# Editing a nanobody against 2-iminobutanoate/2-iminopropanoate deaminase

The target is 2-iminobutanoate/2-iminopropanoate deaminase.

Target sequence: MNEAIKTEKAPKAVGAYSQAIKAGGYLYTSGQIPIDPKTGVFVEGGVEAQTKQVMENLKQVIQEAGLDFDDVIKTTIYILDMGDFAAVNKVYEQYFTKTLPARSCVGVASLPKGALVEIELVASYQNK

Starting nanobody, numbered sequentially rather than by an antibody scheme: DVQLVESGGGLVQAGGSLRLSCAASGFTFPIVLEYWGRQAPGKGREWVSGIWAQLGEAAYASSVKGRFTISRDNAKNTLYLQMNNLKPEDTALYYCARSVRIRRRVRQYWGQGTQVTVSS

Modelled complex:
């Protein structure tokens, strides 16, 4: 049985999904949107503020799983408007100080609840 | 000017019901979320229930699910919260709020709130 990760420090899973699943020596997160877990609503501001909240949500999920950003091997970034890529990247890159994960970045027609950015990741337990 | 005005609060016995209303005016930007929050004395704000504009999805905090029902009347531009089987723990200032999109930014607006007091 796969192990589900749950923390109150990131937005609660309120549907048919887990915040993350540990399986086969890897951690797989759900996509995070810029909901502030303390307020239950989107952070105010534009795409930089939203990206920061998304990365902080991911941080809380992977820390609950016993990992940090140095353990991340793959990220996928979904952006509503590819014109925002530079702003998203400026925030995103601040979370990675050593080995950079493989990365996909794609523009999409829409995102859940009207978010400007959504990010998911895969991390590895191999160095633990 | 944008405005959110709550009404329908008051004193009610435990087990009773109240219906809160939130009349909105002056909003011209697309809605992201319409919601109710509450704040008990000496406590932080608690999100209660909301309707996301995308797909019209309603969501509830676990503490009120099954007892509270959120709804809206588009013609009256009014958000409602039907509160049933009220408990003393539900005593709080209830406020409505909107998150809207202005260009590529989210901005939030709040009403002043309406007091709900549940006596045992």
């Amino acid at each position: 049985m796969n192990e589900a990760i749950k923390t109150e420090k990131a937005p609660k899973a309120v549907g048919a999904y887990s915040q993350a699943i540990k399986a086969g020596g890897y951690l797989y997160t759900s996509g995070q949107i810029p909901i502030d877990p303390k307020t239950g609503v989107f952070v105010e501001g534009g795409v930089e503020a939203q990206t920061k909240q998304v990365m902080e949500n991911l941080k809380q999920v992977i820390q609950e799983a016993g990992l940090d950003f140095d353990d991340v091997i793959k990220t996928t970034i979904y952006i509503l408007d590819m014109g925002d890529f530079a702003a998203v990247n400026k925030v995103y890159e601040q979370y990675f100080t050593k080995t950079l994960p493989a990365r996909s970045c794609v523009g999409v027609a829409s995102l859940p609840k009207g978010a400007l950015v959504e990010i998911e990741l895969v991390a590895s337990y191999q160095n633990k | 000017d944008v405005q959110l005005v709550e009404s329908g609060g008051g004193l009610v016995q435990a087990g009773g019901s109240l219906r809160l209303s939130c009349a909105a005016s002056g909003f011209t930007f697309p809605i992201v979320l319409e919601y109710w929050g509450r704040q008990a004395p000496g406590k932080g704000r608690e999100w209660v229930s909301g309707i996301w504009a995308q797909l019209g999805e309603a969501a509830y905090a676990s503490s009120v699910k099954g007892r509270f029902t959120i709804s809206r009347d588009n013609a009256k531009n009014t958000l409602y919260l039907q509160m049933n089987n009220l408990k003393p723990e539900d005593t709080a200032l209830y406020y409505c709020a909107r998150s809207v999109r202005i260009r590529r930014r989210v901005r939030q607006y709040w009403g002043q709130g309406t007091q709900v007091t549940v006596s045992s």

All structures and outcomes here are computed predictions, and none has been confirmed by experiment.

## Step 1: Y35L + R105T + R107N

The starting nanobody is our first working design. Its Tyr35, in CDR1, rests against target Val41. In CDR3, Arg105 lies on target Gly45 and Arg107 grazes target Glu44.

The predicted consequence for complex formation is a large loss. The variant cannot be placed reliably on the target, so we cannot assign blame among the three edits.

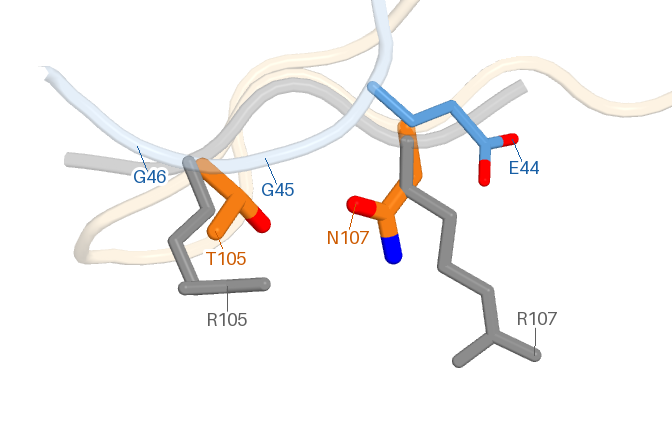
R105T and R107N, laid onto the earlier pose near target Glu44, Gly45 and Gly46, with old side chains gray, new ones orange and target residues blue. These views use one predicted model apiece and draw its polar contacts as dashes; the description keeps to bonds found in a majority of the models.

## Step 2: W52D + Q54I

In CDR2, Trp52 contacts target Ile35, Phe42 and Lys113. Binder Gln54 leans on that lysine and hydrogen bonds to the target backbone at Leu111 and Lys113.

Carrying these edits, the nanobody is predicted to be a far weaker binder than the working design. No trustworthy pose emerges. Losing both a broad aromatic surface and a hydrogen-bonding amide is a plausible cause.

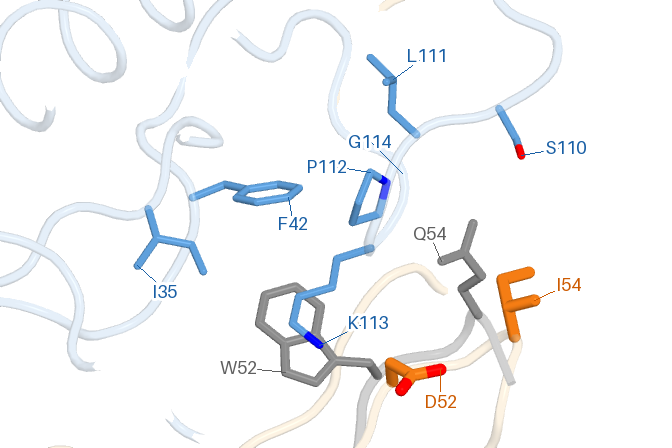
W52D and Q54I, laid onto the earlier pose near target Ile35, Phe42, Leu111 and Lys113.

## Step 3: Q108R

Gln108, in CDR3, hydrogen bonds to the backbone of target Phe42. It also lies against target Glu44 and bonds to it through its own backbone.

With Q108R in place, predicted binding falls sharply. The pose is uncertain, but the longer arginine may be poorly shaped to keep the bond to Phe42.

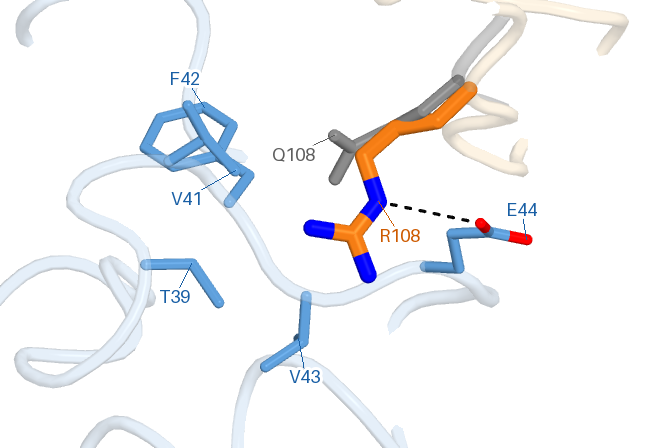
Q108R beside target Val41, Phe42 and Glu44.

## Step 4: Y35I + V106N

Binder Tyr35 touches target Val41, while Val106, in CDR3, pairs backbone to backbone with target Gly45.

After these edits, the binder is expected to hold the target more loosely than the working design does. There is no dependable pose to inspect. Asparagine could in principle keep a backbone bond, so the cost may lie in its polar side chain or in the missing tyrosine ring.

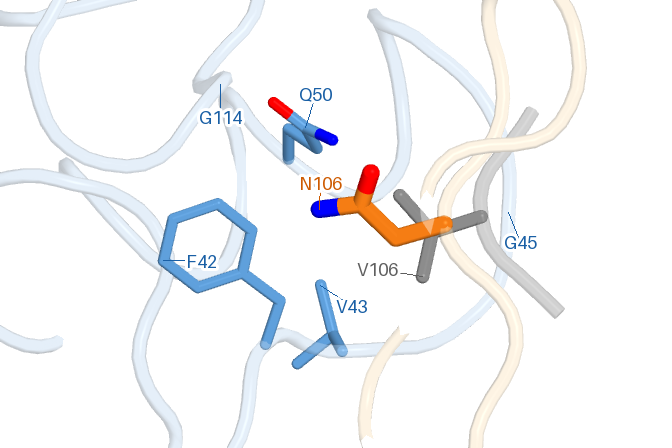
V106N near target Phe42, Val43 and Gly45.

## Step 5: Q108H

We return to binder Gln108, which engages target Glu44 and the backbone of target Phe42.

For complex formation, the computed result is a large gain, and Q108H enters the working design. His108 keeps the bond to Phe42 and the packing against Glu44, though not the backbone bond to Glu44, and adds contact with target Val41. A compact ring that can both pack and hydrogen bond seems to suit this loop.

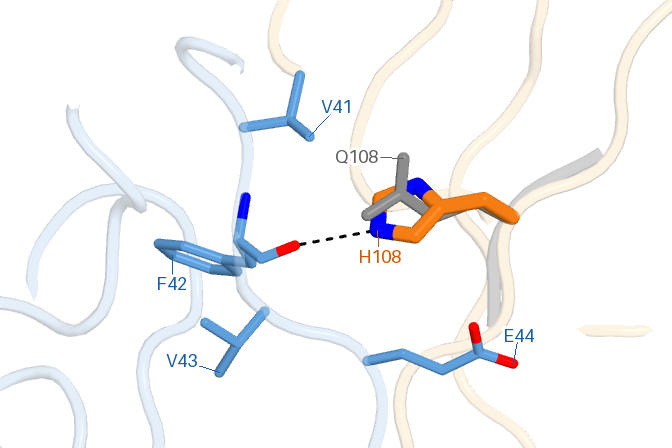
Q108H beside target Val41, Phe42 and Glu44.

## Step 6: V32T + R107L

Val32, in CDR1, sits against target Phe42. In the working design, binder Arg107 now lies along target Glu44 and forms a salt bridge with it.

This variant is modelled as a much weaker binder than the working design. Thr32 leaves Phe42 and only brushes target Lys113, while Leu107 touches Glu44 without pairing charges. Binder Gln54 gains contact with target Pro112. The lost hydrophobic contact, the lost salt bridge or both could explain the drop.

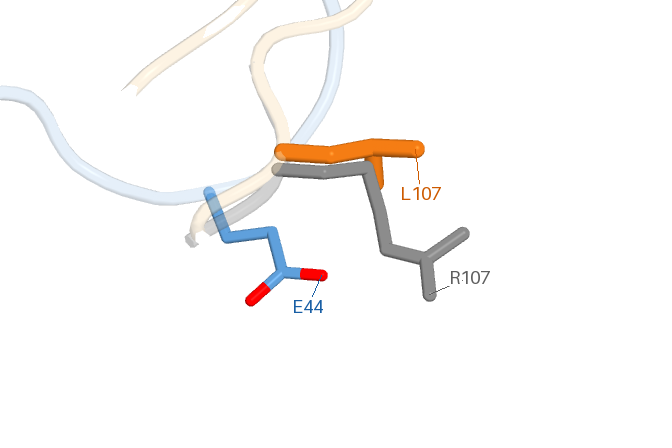
R107L beside target Glu44.

## Step 7: R101K

Arg101, in CDR3, donates a hydrogen bond to the backbone of target Gly114.

With R101K in place, predicted binding stays about level, and the working design keeps arginine. Lys101 makes the same bond, which suggests that either long, positive side chain can fill this role.

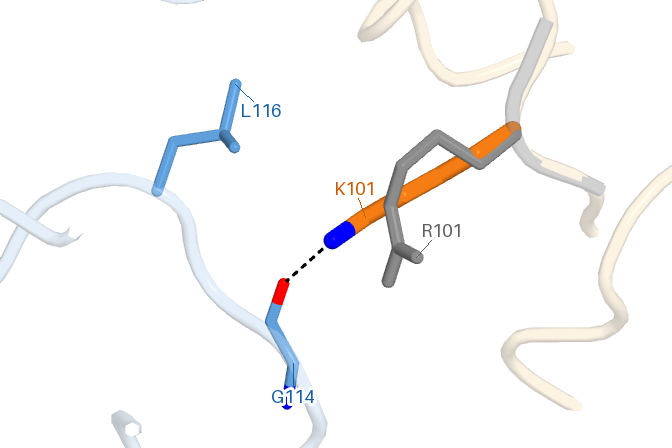
R101K near target Gly114 and Leu116.

## Step 8: V106W + H108G

Binder Val106 now nestles against target Phe42 and Glu44 while keeping its backbone bond to Gly45. Binder His108 engages target Val41, Phe42 and Glu44.

After both edits, the modelled grip on the target is far looser than that of the working design. The binder has no clear placement. Tryptophan may crowd the loop, and glycine removes the histidine ring altogether, but the two effects cannot be separated.

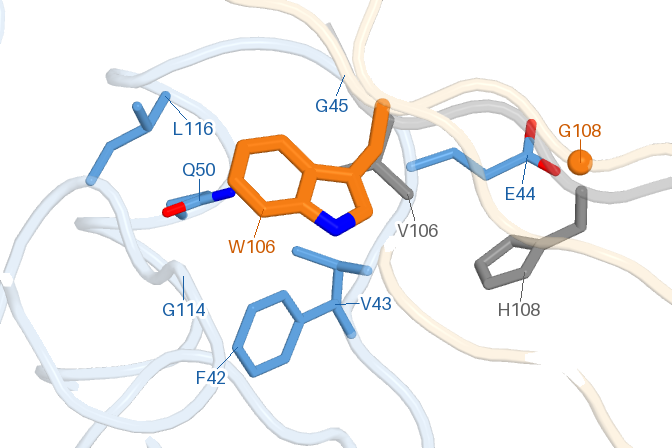
V106W and H108G near target Phe42, Val43, Glu44 and Gly45.

## Step 9: R104Y + R105A

Arg104, in CDR3, forms salt bridges with target Asp81, in a loop, and Asp84, in a helix. Binder Arg105 rests on target Gly45.

The predicted effect on complex formation is a loss. Tyr104 only skims target Gly45, Gly46, Val47 and Leu116, whereas Ala105 preserves the Gly45 contact. The missing salt bridges are the likelier cause, although neither edit is tested alone.

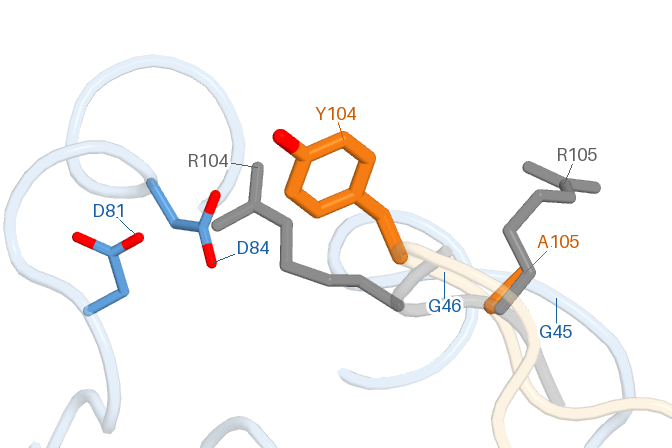
R104Y and R105A with target Gly45, Gly46, Asp81 and Asp84.

## Step 10: R105D

This edit reverses the charge of binder Arg105, which lies on target Gly45.

Carrying R105D, the nanobody is predicted to bind about as well as the working design, and the edit is not kept. Asp105 stays on Gly45 and adds a hydrogen bond to the backbone of target Gly46. Charge appears to matter little at this position.

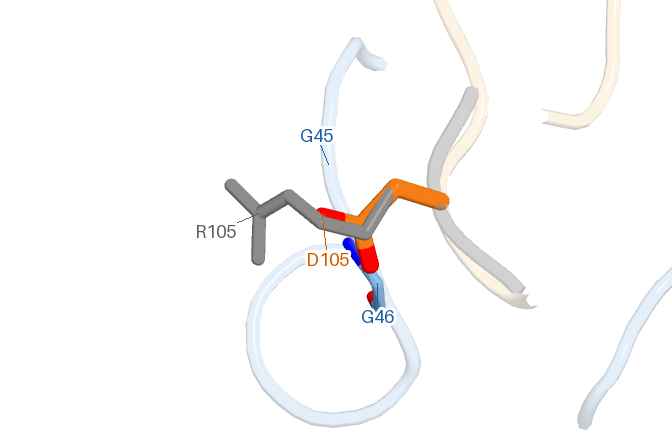
R105D beside target Gly45 and Gly46.

## Step 11: Q54E + H108R

Both binder residues bond to the target backbone, Gln54 at Leu111 and Lys113, and His108 at Phe42.

With this pair in place, computed binding falls steeply, and no reliable pose is found. Glutamate lacks the hydrogen bond donor of glutamine, and arginine at 108 already fares poorly in step 3, so both edits may contribute.

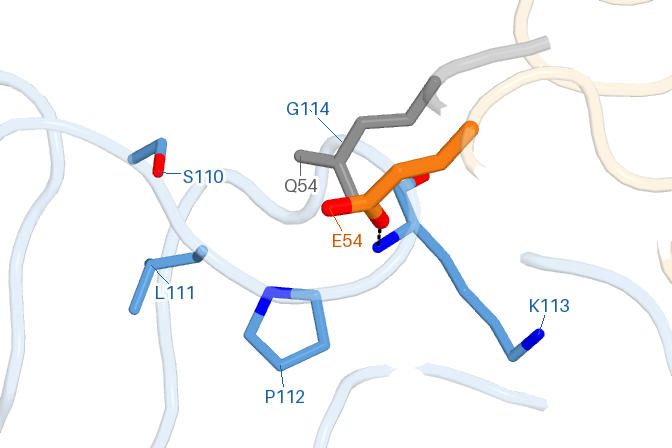
Q54E near target Leu111, Pro112 and Lys113.

## Step 12: V32I + R104K + H108R

Binder Val32 touches target Phe42, binder Arg104 pairs with target Asp81 and Asp84, and binder His108 meets target Val41, Phe42 and Glu44.

After these edits, the binder is predicted to hold on less tightly than the working design. Ile32 and Lys104 keep their predecessors' contacts. Arg108 lies against Val41 and Glu44 and gains a salt bridge and a backbone bond to Glu44, while binder Val106 picks up target Val43. The bond to the Phe42 backbone disappears, however, which may outweigh those additions.

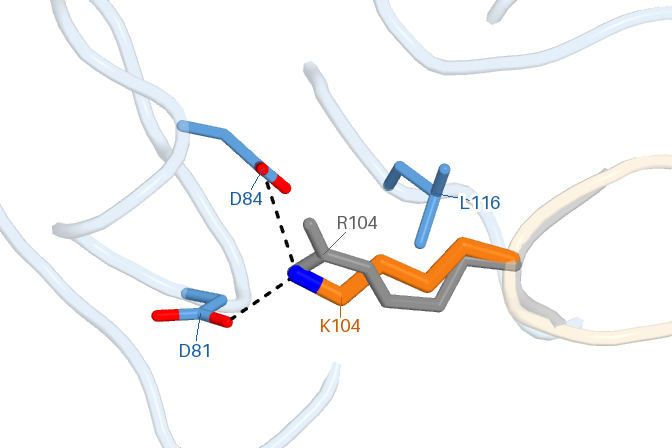
R104K near target Asp81, Asp84 and Leu116.

## Step 13: L55D

Leu55, in CDR2, makes no consistent contact with the target.

The modelled consequence of L55D for complex formation is a loss. Asp55 forms a salt bridge with target Lys113, so the contacts do not explain the result. Binder Glu57 already pairs with that lysine, and a second acid may have little to offer.

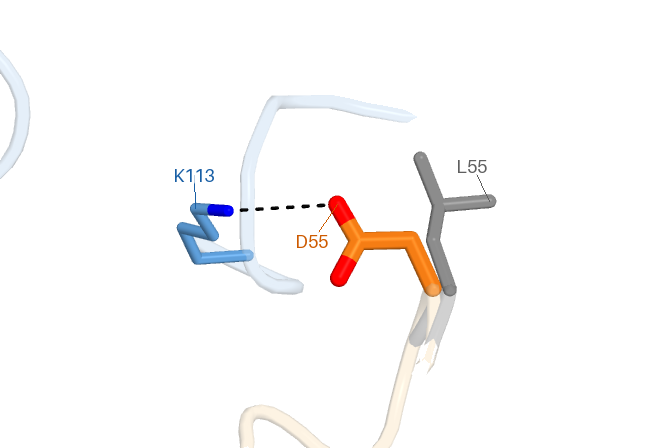
L55D beside target Lys113.

## Step 14: V32I + R104K

Two edits from step 12 return, this time alongside His108. They replace binder Val32, on target Phe42, and binder Arg104, on target Asp81 and Asp84.

Carrying the pair, the nanobody is predicted to be a stronger binder, and it becomes the working design. Both residues keep the same partners. Isoleucine may fill the space beside Phe42 more fully, but neither edit can be credited alone. Since this variant differs from that of step 12 only at 108, the earlier loss traces to H108R.

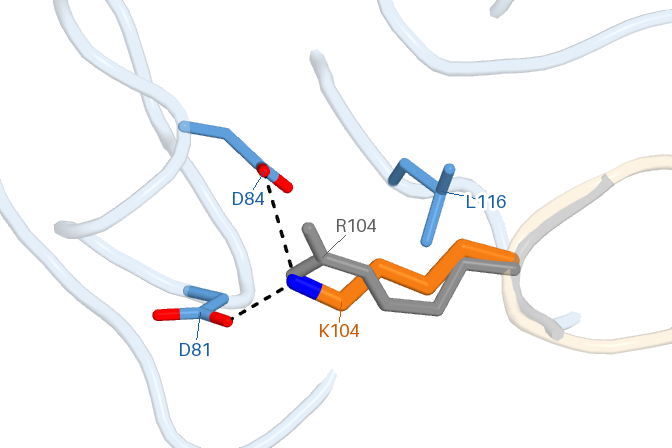
R104K with target Asp81, Asp84 and Leu116.

## Step 15: Q54E + K104R + R107P

Binder Gln54 bonds to the target backbone at Leu111 and Lys113. In CDR3, Lys104 bridges the two target aspartates, and Arg107 now only grazes target Glu44.

With these edits in place, predicted binding drops a long way, and the pose is unresolved. Arginine at 104 is tolerated in earlier designs, so suspicion falls on the lost donor at 54 or on proline constraining the CDR3 backbone.

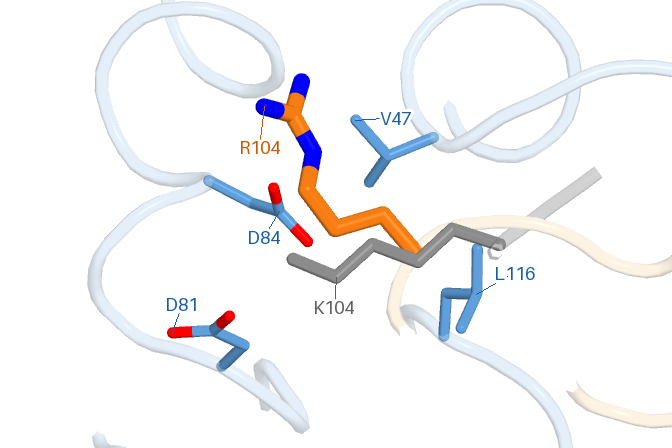
K104R near target Val47, Asp81, Asp84 and Leu116.

## Step 16: I32P + R101E

Binder Ile32 presses on target Phe42, and binder Arg101 bonds to the backbone of target Gly114.

After these edits, the expected hold on the target is looser than that of the working design. Both contacts vanish: Pro32 just reaches target Lys113, and Glu101 just reaches target Leu116. Binder His108 gains packing and a backbone bond with target Glu44, apparently too little to compensate.

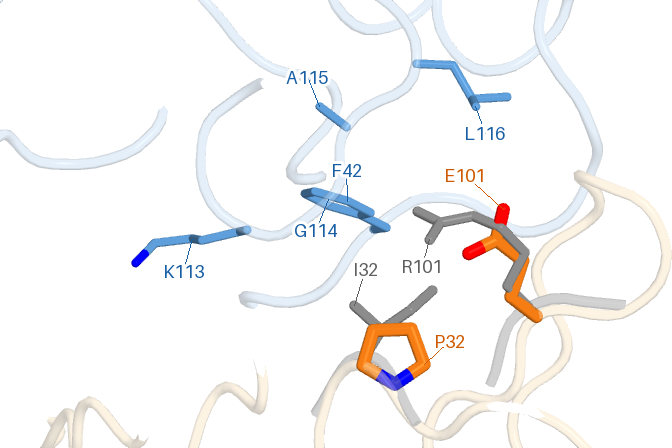
I32P and R101E near target Phe42, Lys113, Gly114 and Leu116.

## Step 17: R101M + R103N + K104R

All three positions lie in CDR3. Arg101 bonds to target Gly114, Arg103 has no lasting target contact, and Lys104 pairs with target Asp81 and Asp84.

The predicted consequence for complex formation is a gain, and all three edits enter the working design. Met101 trades the hydrogen bond for packing against target Leu116, Asn103 finds no steady partner, and Arg104 keeps both salt bridges. A flexible nonpolar side chain meeting leucine is an attractive explanation, but no variant isolates it.

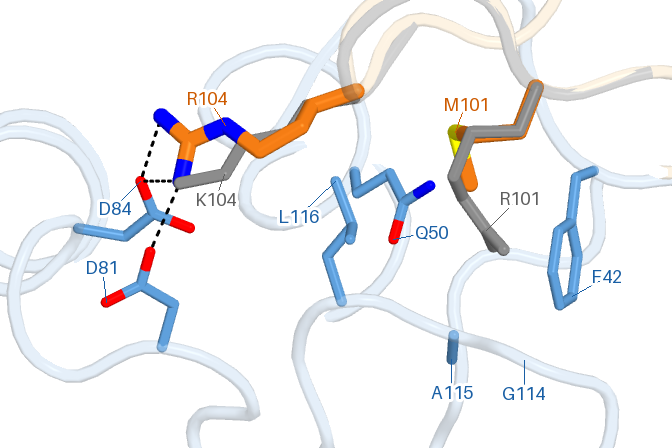
R101M and K104R near target Asp81, Asp84, Gly114 and Leu116.

## Step 18: W52I

Binder Trp52 spans target Ile35, Phe42 and Lys113. Isoleucine is also hydrophobic, but smaller.

Carrying W52I, the nanobody is computed to be a far weaker binder than the working design. Ile52 makes no stable target contact. Binder Gln54 loses its bond to target Leu111 and its contact with Pro112, and binder Glu57 loses its salt bridge to Lys113. Binder Ile32 and Met101 newly touch target Gly114. The large indole ring probably both fills this site and positions the rest of CDR2.

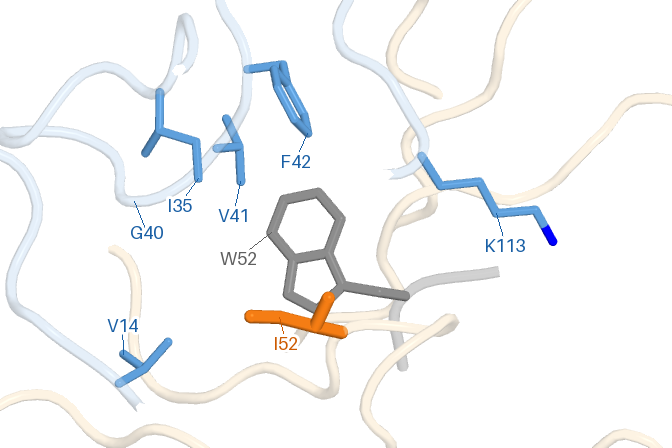
W52I near target Ile35, Phe42 and Lys113.

## The final design: V32I + R101M + R103N + Q108H

The working design from step 17 ranks highest. Its interface is modelled with confidence, and its predicted binding is far better than that of the starting nanobody.

Final sequence: DVQLVESGGGLVQAGGSLRLSCAASGFTFPIILEYWGRQAPGKGREWVSGIWAQLGEAAYASSVKGRFTISRDNAKNTLYLQMNNLKPEDTALYYCARSVMINRRVRHYWGQGTQVTVSS

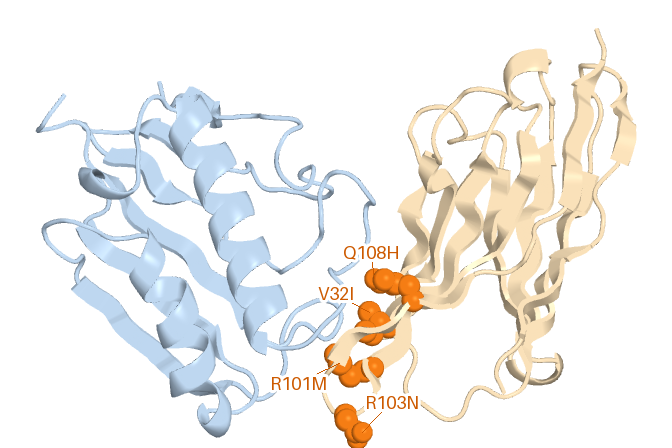
The whole final complex, with the target pale blue, the binder pale orange and the side chains that differ from the start as orange spheres.

## What this target wants from a binder

The predictions favor hydrophobic cover for target Val41 and Phe42. Binder Trp52 has the clearest support, since even isoleucine cannot replace it. Isoleucine or valine at binder position 32 also meets Phe42, whereas threonine and proline lose that contact. Binder Leu33 and Tyr35 cover Val41, though neither is tested alone.

They also favor hydrogen bonds to the backbone of the target's loops, supplied by binder Gln54, Val106 and His108. At 108, histidine ranks above both glutamine and arginine. Every variant that changes 54 or 106 ranks lower, although each carries other edits too.

Charge is favored at particular sites: binder Arg104 or Lys104 facing target Asp81 and Asp84, binder Glu57 facing target Lys113, and perhaps binder Arg107 facing target Glu44. Elsewhere the binder has more freedom. Position 105 accepts either charge, and 101 accepts arginine, lysine or, in the final combination, methionine against target Leu116.

The predictions argue against shrinking Trp52, placing arginine at 108 or adding aspartate at 55. Those last two edits can each form a new salt bridge and still lower predicted binding, so an extra contact is not enough reason to keep an edit.